Scientist: The target is a bacterial Roadblock/LAMTOR2 domain-containing protein. What does its binding site look like?

Colleague: It combines the edge of a beta sheet, open to backbone hydrogen bonding, with the largely hydrophobic face of a neighboring helix. Every structure and outcome here is a computational prediction, with nothing measured experimentally.

Scientist: The target sequence is: MTFSELVQKLQKDYGLEAALVVTTDGLVVDAATASGTEIDAEAIAANAVSGLLMLEALGQEFASTPRQAIIEFDRHLVLVAPLDQDTALVLVAAGSANLGRLRLAVRRLGTLTSEATPSVSA

The starting minibinder, of 81 residues, is: MKKEIEKLIGDVKVEEIYSDEEVEIKFIFEDDKGTEYRVYRFFEPNIEGFLSISDEVLQKKAEDLAELIKNLVKILEDKNN

Here is the predicted structure of the unmutated complex.
């Protein structure tokens, strides 16, 4: 599954306002946004990467592997999770979204990404 | 085994929840209007590591998170309804 296919599937399946794959440098690799949503994906990506780095730094304090971080705002929810060494998944949802369902979706991706590798072509 | 431990640090409330399946560290921030923002961080279980966390480390991490939250609020929620 490509990153483009991943963000489109997640955005659609969970009714997200946005799903992004970002680099650890803060660049948006792929994005899917809901129709009629005005989200500054570049600004979100930059701040989400900062959140990812903070999550990883906290894990180092406890010698524990981070899984994900979720930030609940008044009207929105943002989820950040590492995908691989250089990329992370960022999900933006309405504040009423089912946090447990989103968490489960992301945990399942840990299994899928370990099986999915970039293919040059065969 | 599950444990729930509540800590209060400065202008932020920190909650730690431990189980055999994962560790959760939750930061609860309140802005000057009384709106709460909650940050959940989930990790592989290492209960002994998490029980040894100093309050100073948690306070510093909370300060960094507060700045992140302020930036994201401007991006996502700084529009009047």
């Amino acid at each position: 599954m490509t990153f483009s296919e991943l963000v489109q599937k997640l955005q659609k399946d969970y009714g997200l306002e946005a799903a992004l794959v970002v680099t650890t440098d803060g660049l948006v690799v792929d994005a899917a946004t809901a129709s009629g949503t005005e989200i500054d994906a570049e600004a979100i990506a930059a701040n989400a990467v900062s959140g990812l780095l903070m999550l990883e730094a906290l894990g180092q304090e406890f010698a524990s592997t981070p899984r994900q971080a979720i930030i609940e705002f008044d009207r929105h929810l943002v989820l950040v999770a590492p995908l691989d060494q250089d990329t992370a998944l960022v999900l933006v949802a309405a504040g009423s979204a089912n946090l447990g369902r989103l968490r489960l979706a992301v945990r399942r991706l840990g299994t899928l990404t370990s099986e999915a590798t970039p293919s040059v072509s065969a | 085994m599950k444990k729930e431990i509540e800590k209060l640090i400065g202008d932020v409330k920190v909650e730690e929840i431990y189980s055999d399946e994962e560790v959760e560290i939750k930061f609860i921030f309140e802005d000057d209007k009384g709106t709460e923002y909650r940050v959940y961080r989930f990790f592989e279980p290492n209960i002994e590591g998490f029980l040894s966390i100093s309050d100073e480390v948690l306070q510093k991490k909370a300060e960094d998170l507060a700045e992140l939250i302020k930036n994201l609020v401007k991006i996502l929620e700084d529009k009047n309804n």

How do they fit together?

Colleague: The binder's fourth strand pairs with the target strand running from R67 to F73. The binder's second helix lies along target N47, M54 and L58, and several binder side chains gather around target F62. Each trial makes substitutions in the parent, meaning the best binder so far.

Scientist: I need a binder at least as good as the parent. Does E22Q/V39F clear that bar?

Colleague: No, it is predicted to fall short. Binder E22 forms salt bridges with target R67 and R103, whereas glutamine only hydrogen-bonds to R103. On the pairing strand, V39 rests against target I71, and phenylalanine also reaches G51 and L55. Lost charge pairing or crowding could be responsible, but the trial doesn't separate them. The starting design remains the parent.

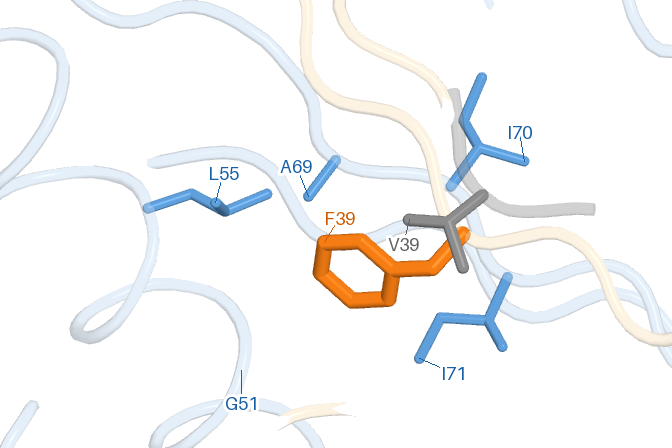
V39F is shown near target G51, L55 and I71, with the old side chain gray, the new one orange and target residues blue. Dashes in these pictures mark polar contacts in a single prediction; the text follows the consensus of the predictions, so the two can differ.

Scientist: Does I53L make a better or a worse binder?

Colleague: A better one, by prediction. In a binder loop, isoleucine touches target F62, while leucine touches both E61 and F62. Moving the side chain's branch point may improve its fit against the target helix. I53L is carried forward.

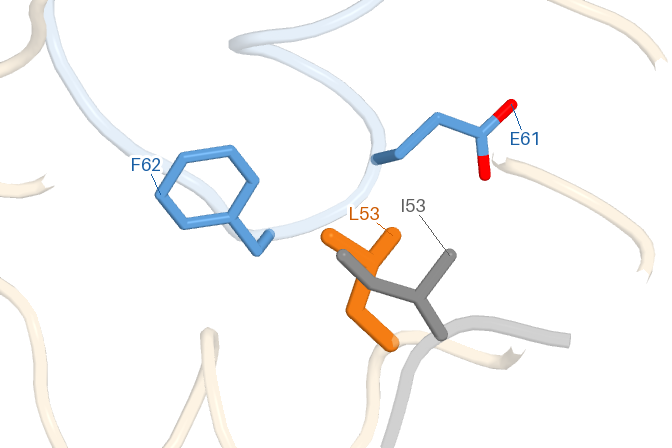
I53L is shown beside target E61 and F62.

Scientist: Would L53Y/L68Y help or hurt the interaction?

Colleague: It is expected to hurt badly. Binder Y53 adds target L58 to E61 and F62. On the binder's second helix, Y68 keeps target N47 and M54, hydrogen-bonds to N47, and reaches S50, G51 and I71. Elsewhere, binder V23 and I25 lose contact with target F62 and L58, respectively. The larger rings may disturb neighboring packing, though neither can be blamed alone. Both are dropped.

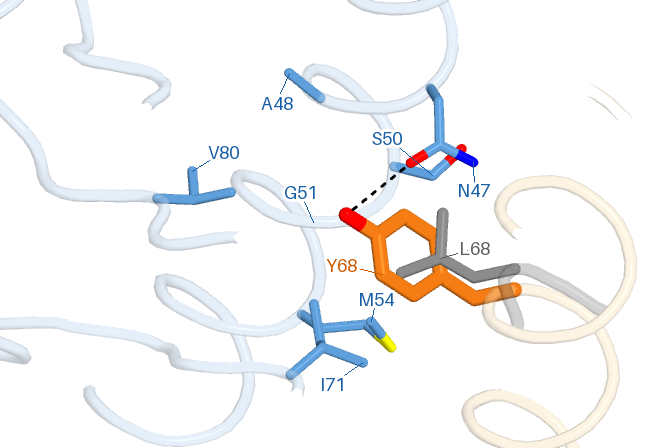
L68Y is shown among target N47, S50, G51, M54 and I71.

Scientist: Where does R41K belong: stronger binder, weaker binder or no change?

Colleague: No change in predicted binding. On the pairing strand, arginine lies against target L55, L58 and A69. Lysine keeps only L55, while binder F27 picks up target L58. Either residue puts a positive charge beside a hydrophobic surface. The parent keeps arginine.

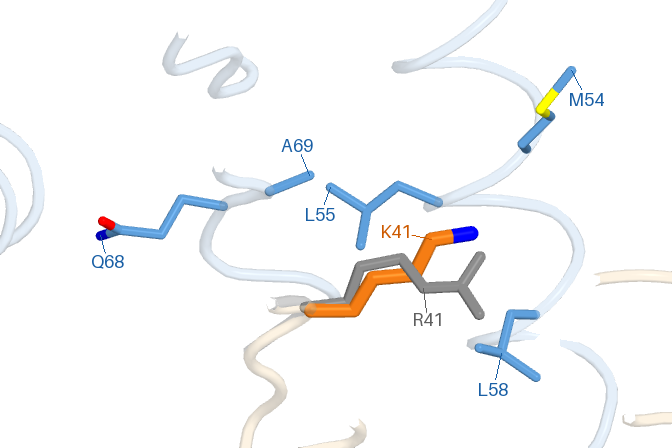
R41K is shown with target L55, L58 and A69.

Scientist: Is R41M at least as good as the parent?

Colleague: Yes, and it is predicted to surpass it. Methionine contacts target M54 and L55 in place of arginine's L55, L58 and A69. Nearby packing shifts too: binder F27 gains target L58, while binder I25 and F50 lose target F62. Since lysine brings no gain, a plausible reading is that this nonpolar patch prefers an uncharged neighbor. R41M joins the parent.

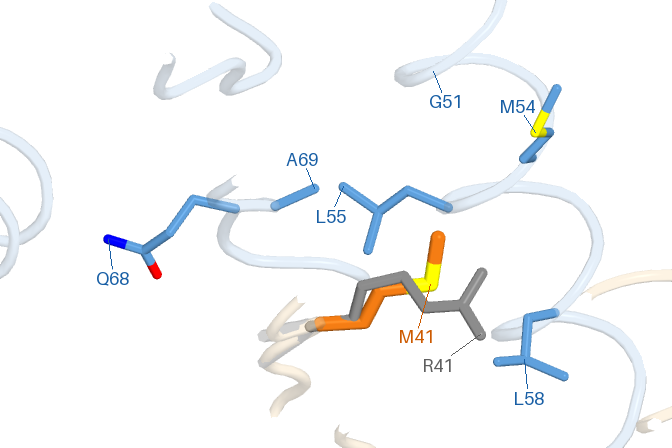
R41M is shown with target M54, L55, L58 and A69.

Scientist: Is the binder better or worse with F43I/G49N?

Colleague: Neither; the prediction stays comparable. At the end of the pairing strand, isoleucine keeps target L58, G59, F62 and P66 but gives up L55 and T65. In the binder's first helix, G49 only grazes target F62, whereas asparagine rests on it and hydrogen-bonds to the backbone of E61 and F62. Gains and losses may offset each other. Neither substitution is kept.

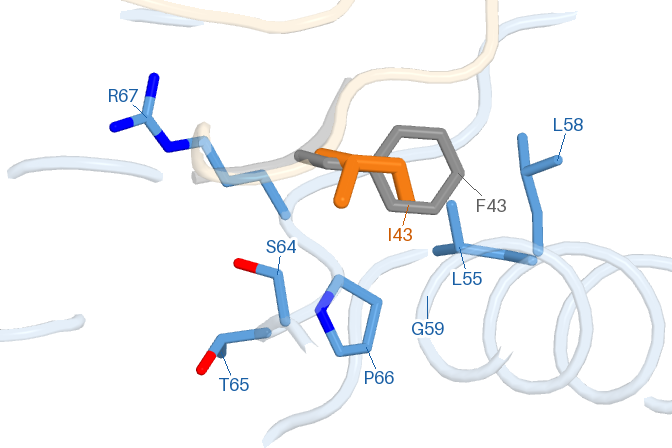
F43I is shown near target L55, L58, G59, T65 and P66.

Scientist: Does L53A help or hurt?

Colleague: Neither, really, in the model. In this parent, the loop leucine contacts only target F62, and alanine does too. A large side chain therefore seems unnecessary here, and the contacts don't fully explain leucine's earlier advantage over isoleucine. Leucine stays.

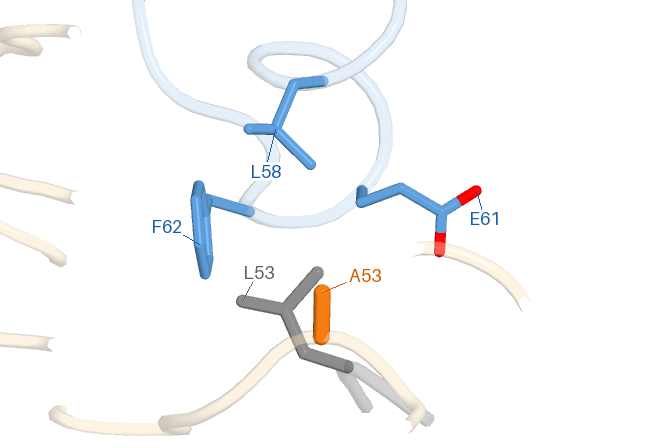
L53A is shown beside target L58, E61 and F62.

Scientist: How would you sort E22L: stronger, weaker or unchanged?

Colleague: Unchanged, as computed. On the binder's third strand, leucine forfeits glutamate's salt bridges to target R67 and R103 and scarcely reaches either. Binder E44 gains a salt bridge with target R107, which may compensate. The original bridges look dispensable, but the parent retains E22.

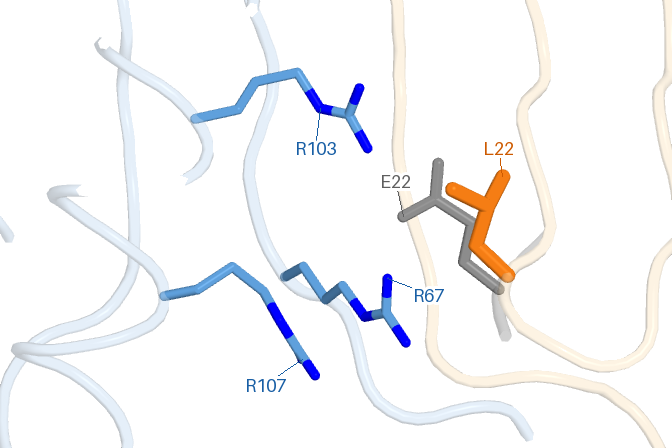
E22L is shown with target R67, R103 and R107.

Scientist: Does M41A meet the standard the parent sets?

Colleague: Yes, it is predicted to match it. Alanine keeps target L55 and loses M54, which binder K61 now contacts. With alanine comparable to methionine, and lysine to arginine, the earlier gain probably comes from removing the positive charge more than from filling space. Methionine remains.

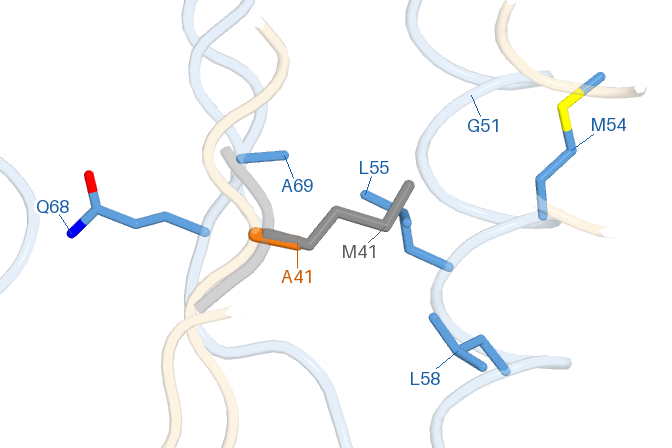
M41A is shown near target M54, L55 and L58.

Scientist: Would D64L give a better or a worse binder?

Colleague: Neither; modelled binding is similar. Aspartate and leucine both lie against target M54 from the binder's second helix. Leucine finds no additional partner, so greater hydrophobicity apparently offers little here. The parent is unchanged.

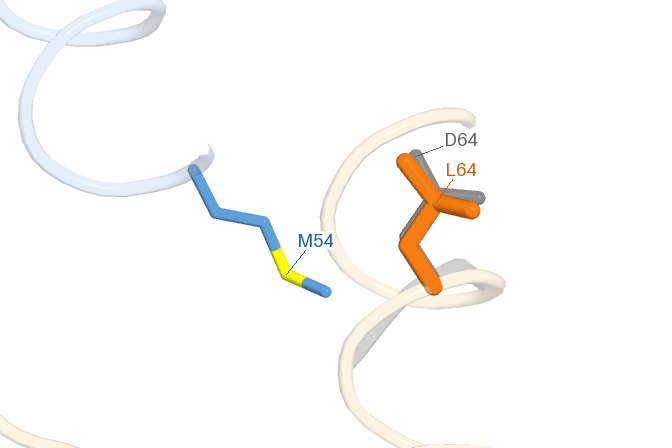
D64L is shown beside target M54.

Scientist: Would F43Y help or hurt at the interface?

Colleague: It is expected to do neither. Tyrosine preserves the ring's contacts with target L55, L58, G59, F62, T65 and P66, adds S64, and hydrogen-bonds to the L55 backbone. That bond may only repay the cost of taking the hydroxyl out of water. Phenylalanine stays.

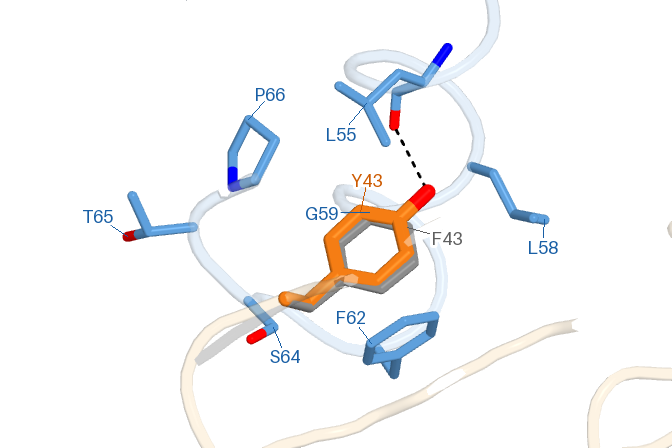
F43Y is shown among target L55, L58, F62, S64 and P66.

Scientist: Which bin does Y40H/F50V fall into: stronger, weaker or no change?

Colleague: Stronger predicted binding. On the pairing strand, histidine preserves tyrosine's backbone pairing with target I70, its packing against I70, E72 and L99, and its hydrogen bond to E72. In the binder's first helix, F50 has no consistent target contact, whereas valine meets target F62. Binder I25 and N46 also gain packing against that ring, and binder L53 regains target E61. A snugger fit around F62 may explain the gain, but neither substitution is tried alone. Both are carried forward.

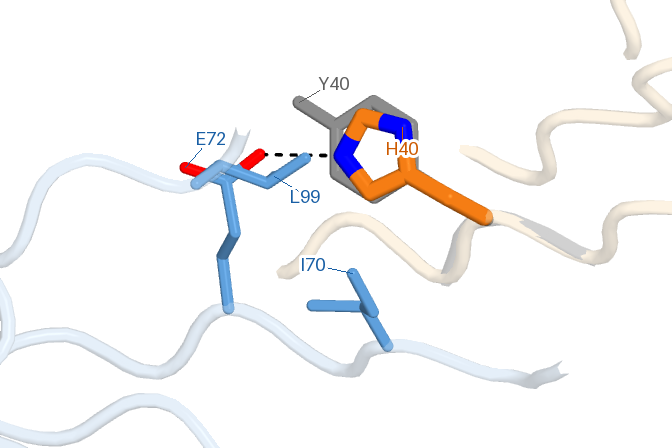
Y40H is shown with target I70, E72 and L99.

Scientist: Does T35I at least equal this parent?

Colleague: Yes, it comes out level in the predictions. Threonine and isoleucine both touch target D74 from the start of the pairing strand. Both are beta-branched, a shape that suits strands, and the hydroxyl appears unimportant. Threonine is retained.

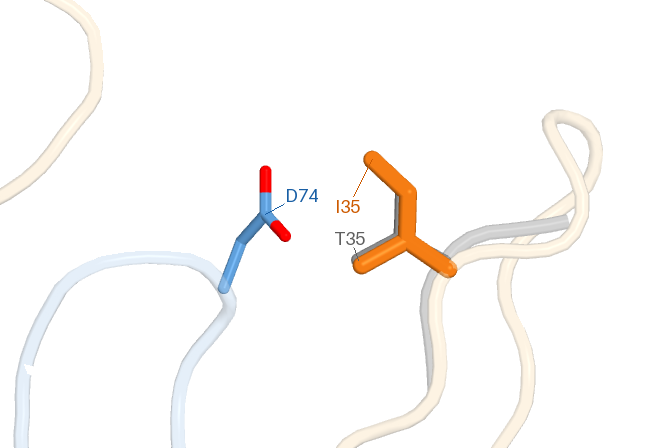
T35I is shown beside target D74.

Scientist: How do you assess L76I, better or worse?

Colleague: Neither; computed binding is comparable. Near the end of the binder's second helix, both isomers nestle against target I44, F73 and H76. This patch seems to accept either branching pattern, and the parent keeps leucine.

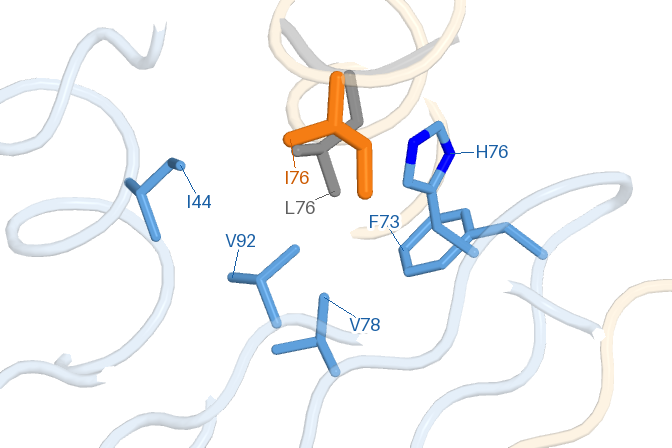
L76I is shown among target I44, F73 and H76.

Scientist: Does V57T/K61T help the interaction or hurt it?

Colleague: Neither, according to the prediction. Both sit in the binder's second helix. T57 touches target E61 as valine does, while T61 loses lysine's packing against target A57 and only brushes L58. That packing seems to contribute little. Neither substitution is adopted.

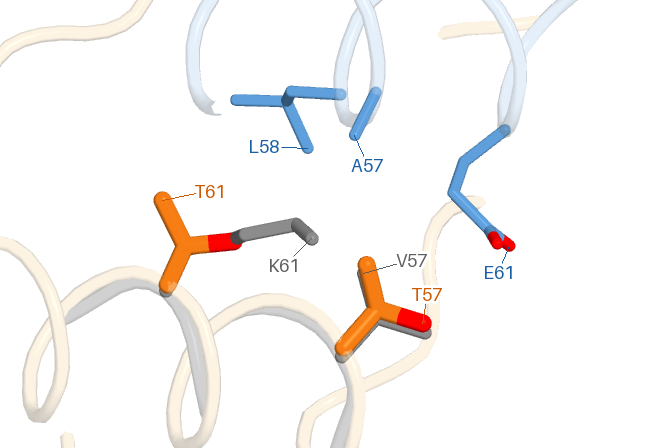
V57T/K61T is shown with target A57, L58 and E61.

Scientist: Sort E30V/R38K: stronger, weaker or no change?

Colleague: No change is predicted. Binder position 30, on the third strand, makes no lasting target contact as either residue. At binder position 38, lysine keeps arginine's packing and backbone hydrogen bonding with target E72. Strand pairing uses main-chain atoms, which may explain the tolerance. The parent stays as it is.

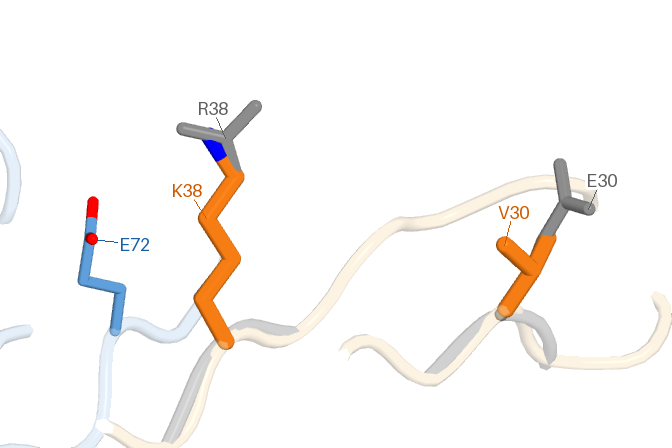
E30V/R38K is shown with target E72.

Scientist: Does V57T alone clear the parent's bar?

Colleague: Yes, it is modelled as a match. Threonine is close to valine in shape and keeps the contact with target E61. This also suggests that the V57T/K61T result hides no large opposing effects. Valine remains.

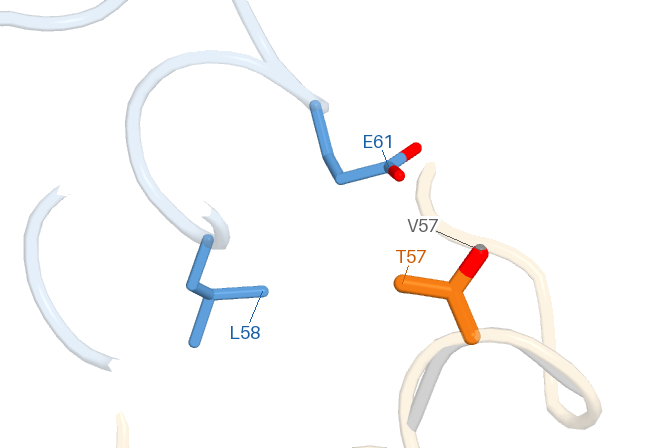
V57T is shown near target L58 and E61.

Scientist: Does E77D turn this into a better or a worse binder?

Colleague: Neither; predicted binding holds steady. At the end of the binder's second helix, glutamate contacts target F73 and hydrogen-bonds to the backbone of D74, R75 and H76, but sits near D74's like charge. The shorter aspartate hardly reaches R75. Binder D78 takes up backbone hydrogen bonds to target D74 and R75, which, along with less repulsion, may offset the loss. Glutamate is kept.

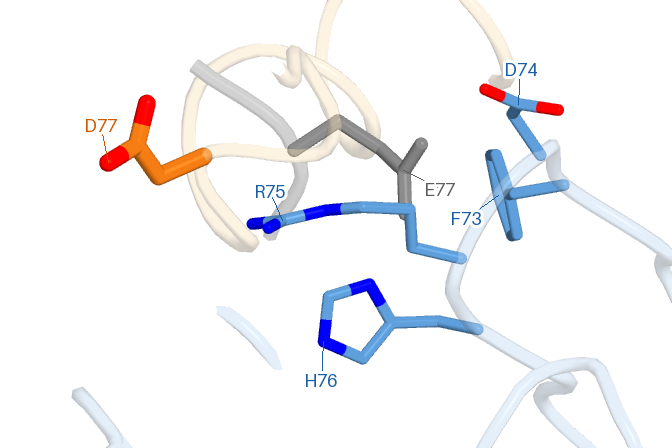
E77D is shown with target F73, D74, R75 and H76.

Scientist: Which design is best overall?

Colleague: The one carrying Y40H/R41M/F50V/I53L. It is predicted to be far better than the starting design, and its interface is modelled with confidence.

Its sequence is: MKKEIEKLIGDVKVEEIYSDEEVEIKFIFEDDKGTEYRVHMFFEPNIEGVLSLSDEVLQKKAEDLAELIKNLVKILEDKNN

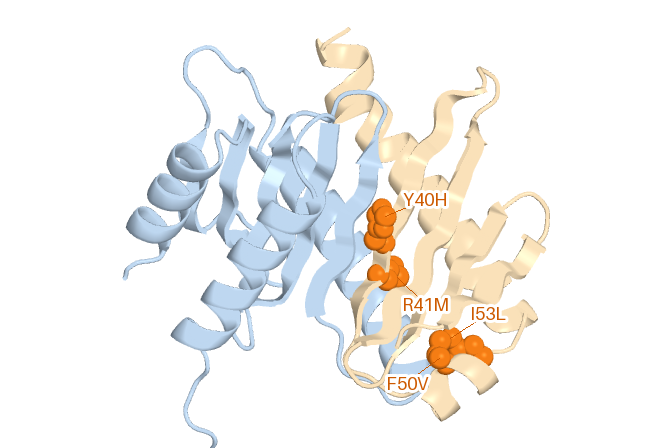
The whole final complex is shown with the target pale blue, the binder pale orange and the Y40H/R41M/F50V/I53L side chains as orange spheres.

Scientist: What does this target want from a binder?

Colleague: The predictions favor a paired strand flanked by well-fitted nonpolar side chains. Binder R38, H40, F42 and E44 supply backbone hydrogen bonds along the target stretch from T65 to E72. Binder position 41, facing target L55, does better uncharged, as methionine or alanine. An aromatic ring at binder position 43 covers target L55 to P66 broadly, though isoleucine is tolerated alongside G49N.

Around target F62, the favored arrangement uses binder V23, I25, V50 and L53, with V50 supported only in combination with H40, and alanine also acceptable at 53. Farther along, binder L68, L72, I75 and L76 cover target M54, N47, I44 and F73. Their role is inferred mostly from contacts, and binder positions 35, 57, 61, 64 and 77 tolerate the substitutions tried.

The predictions argue against a positive charge at binder position 41, against E22Q/V39F, and especially against L53Y/L68Y. Both pairs put aromatic rings where aliphatic side chains already fit, and both fare worse even though the rings touch more of the target.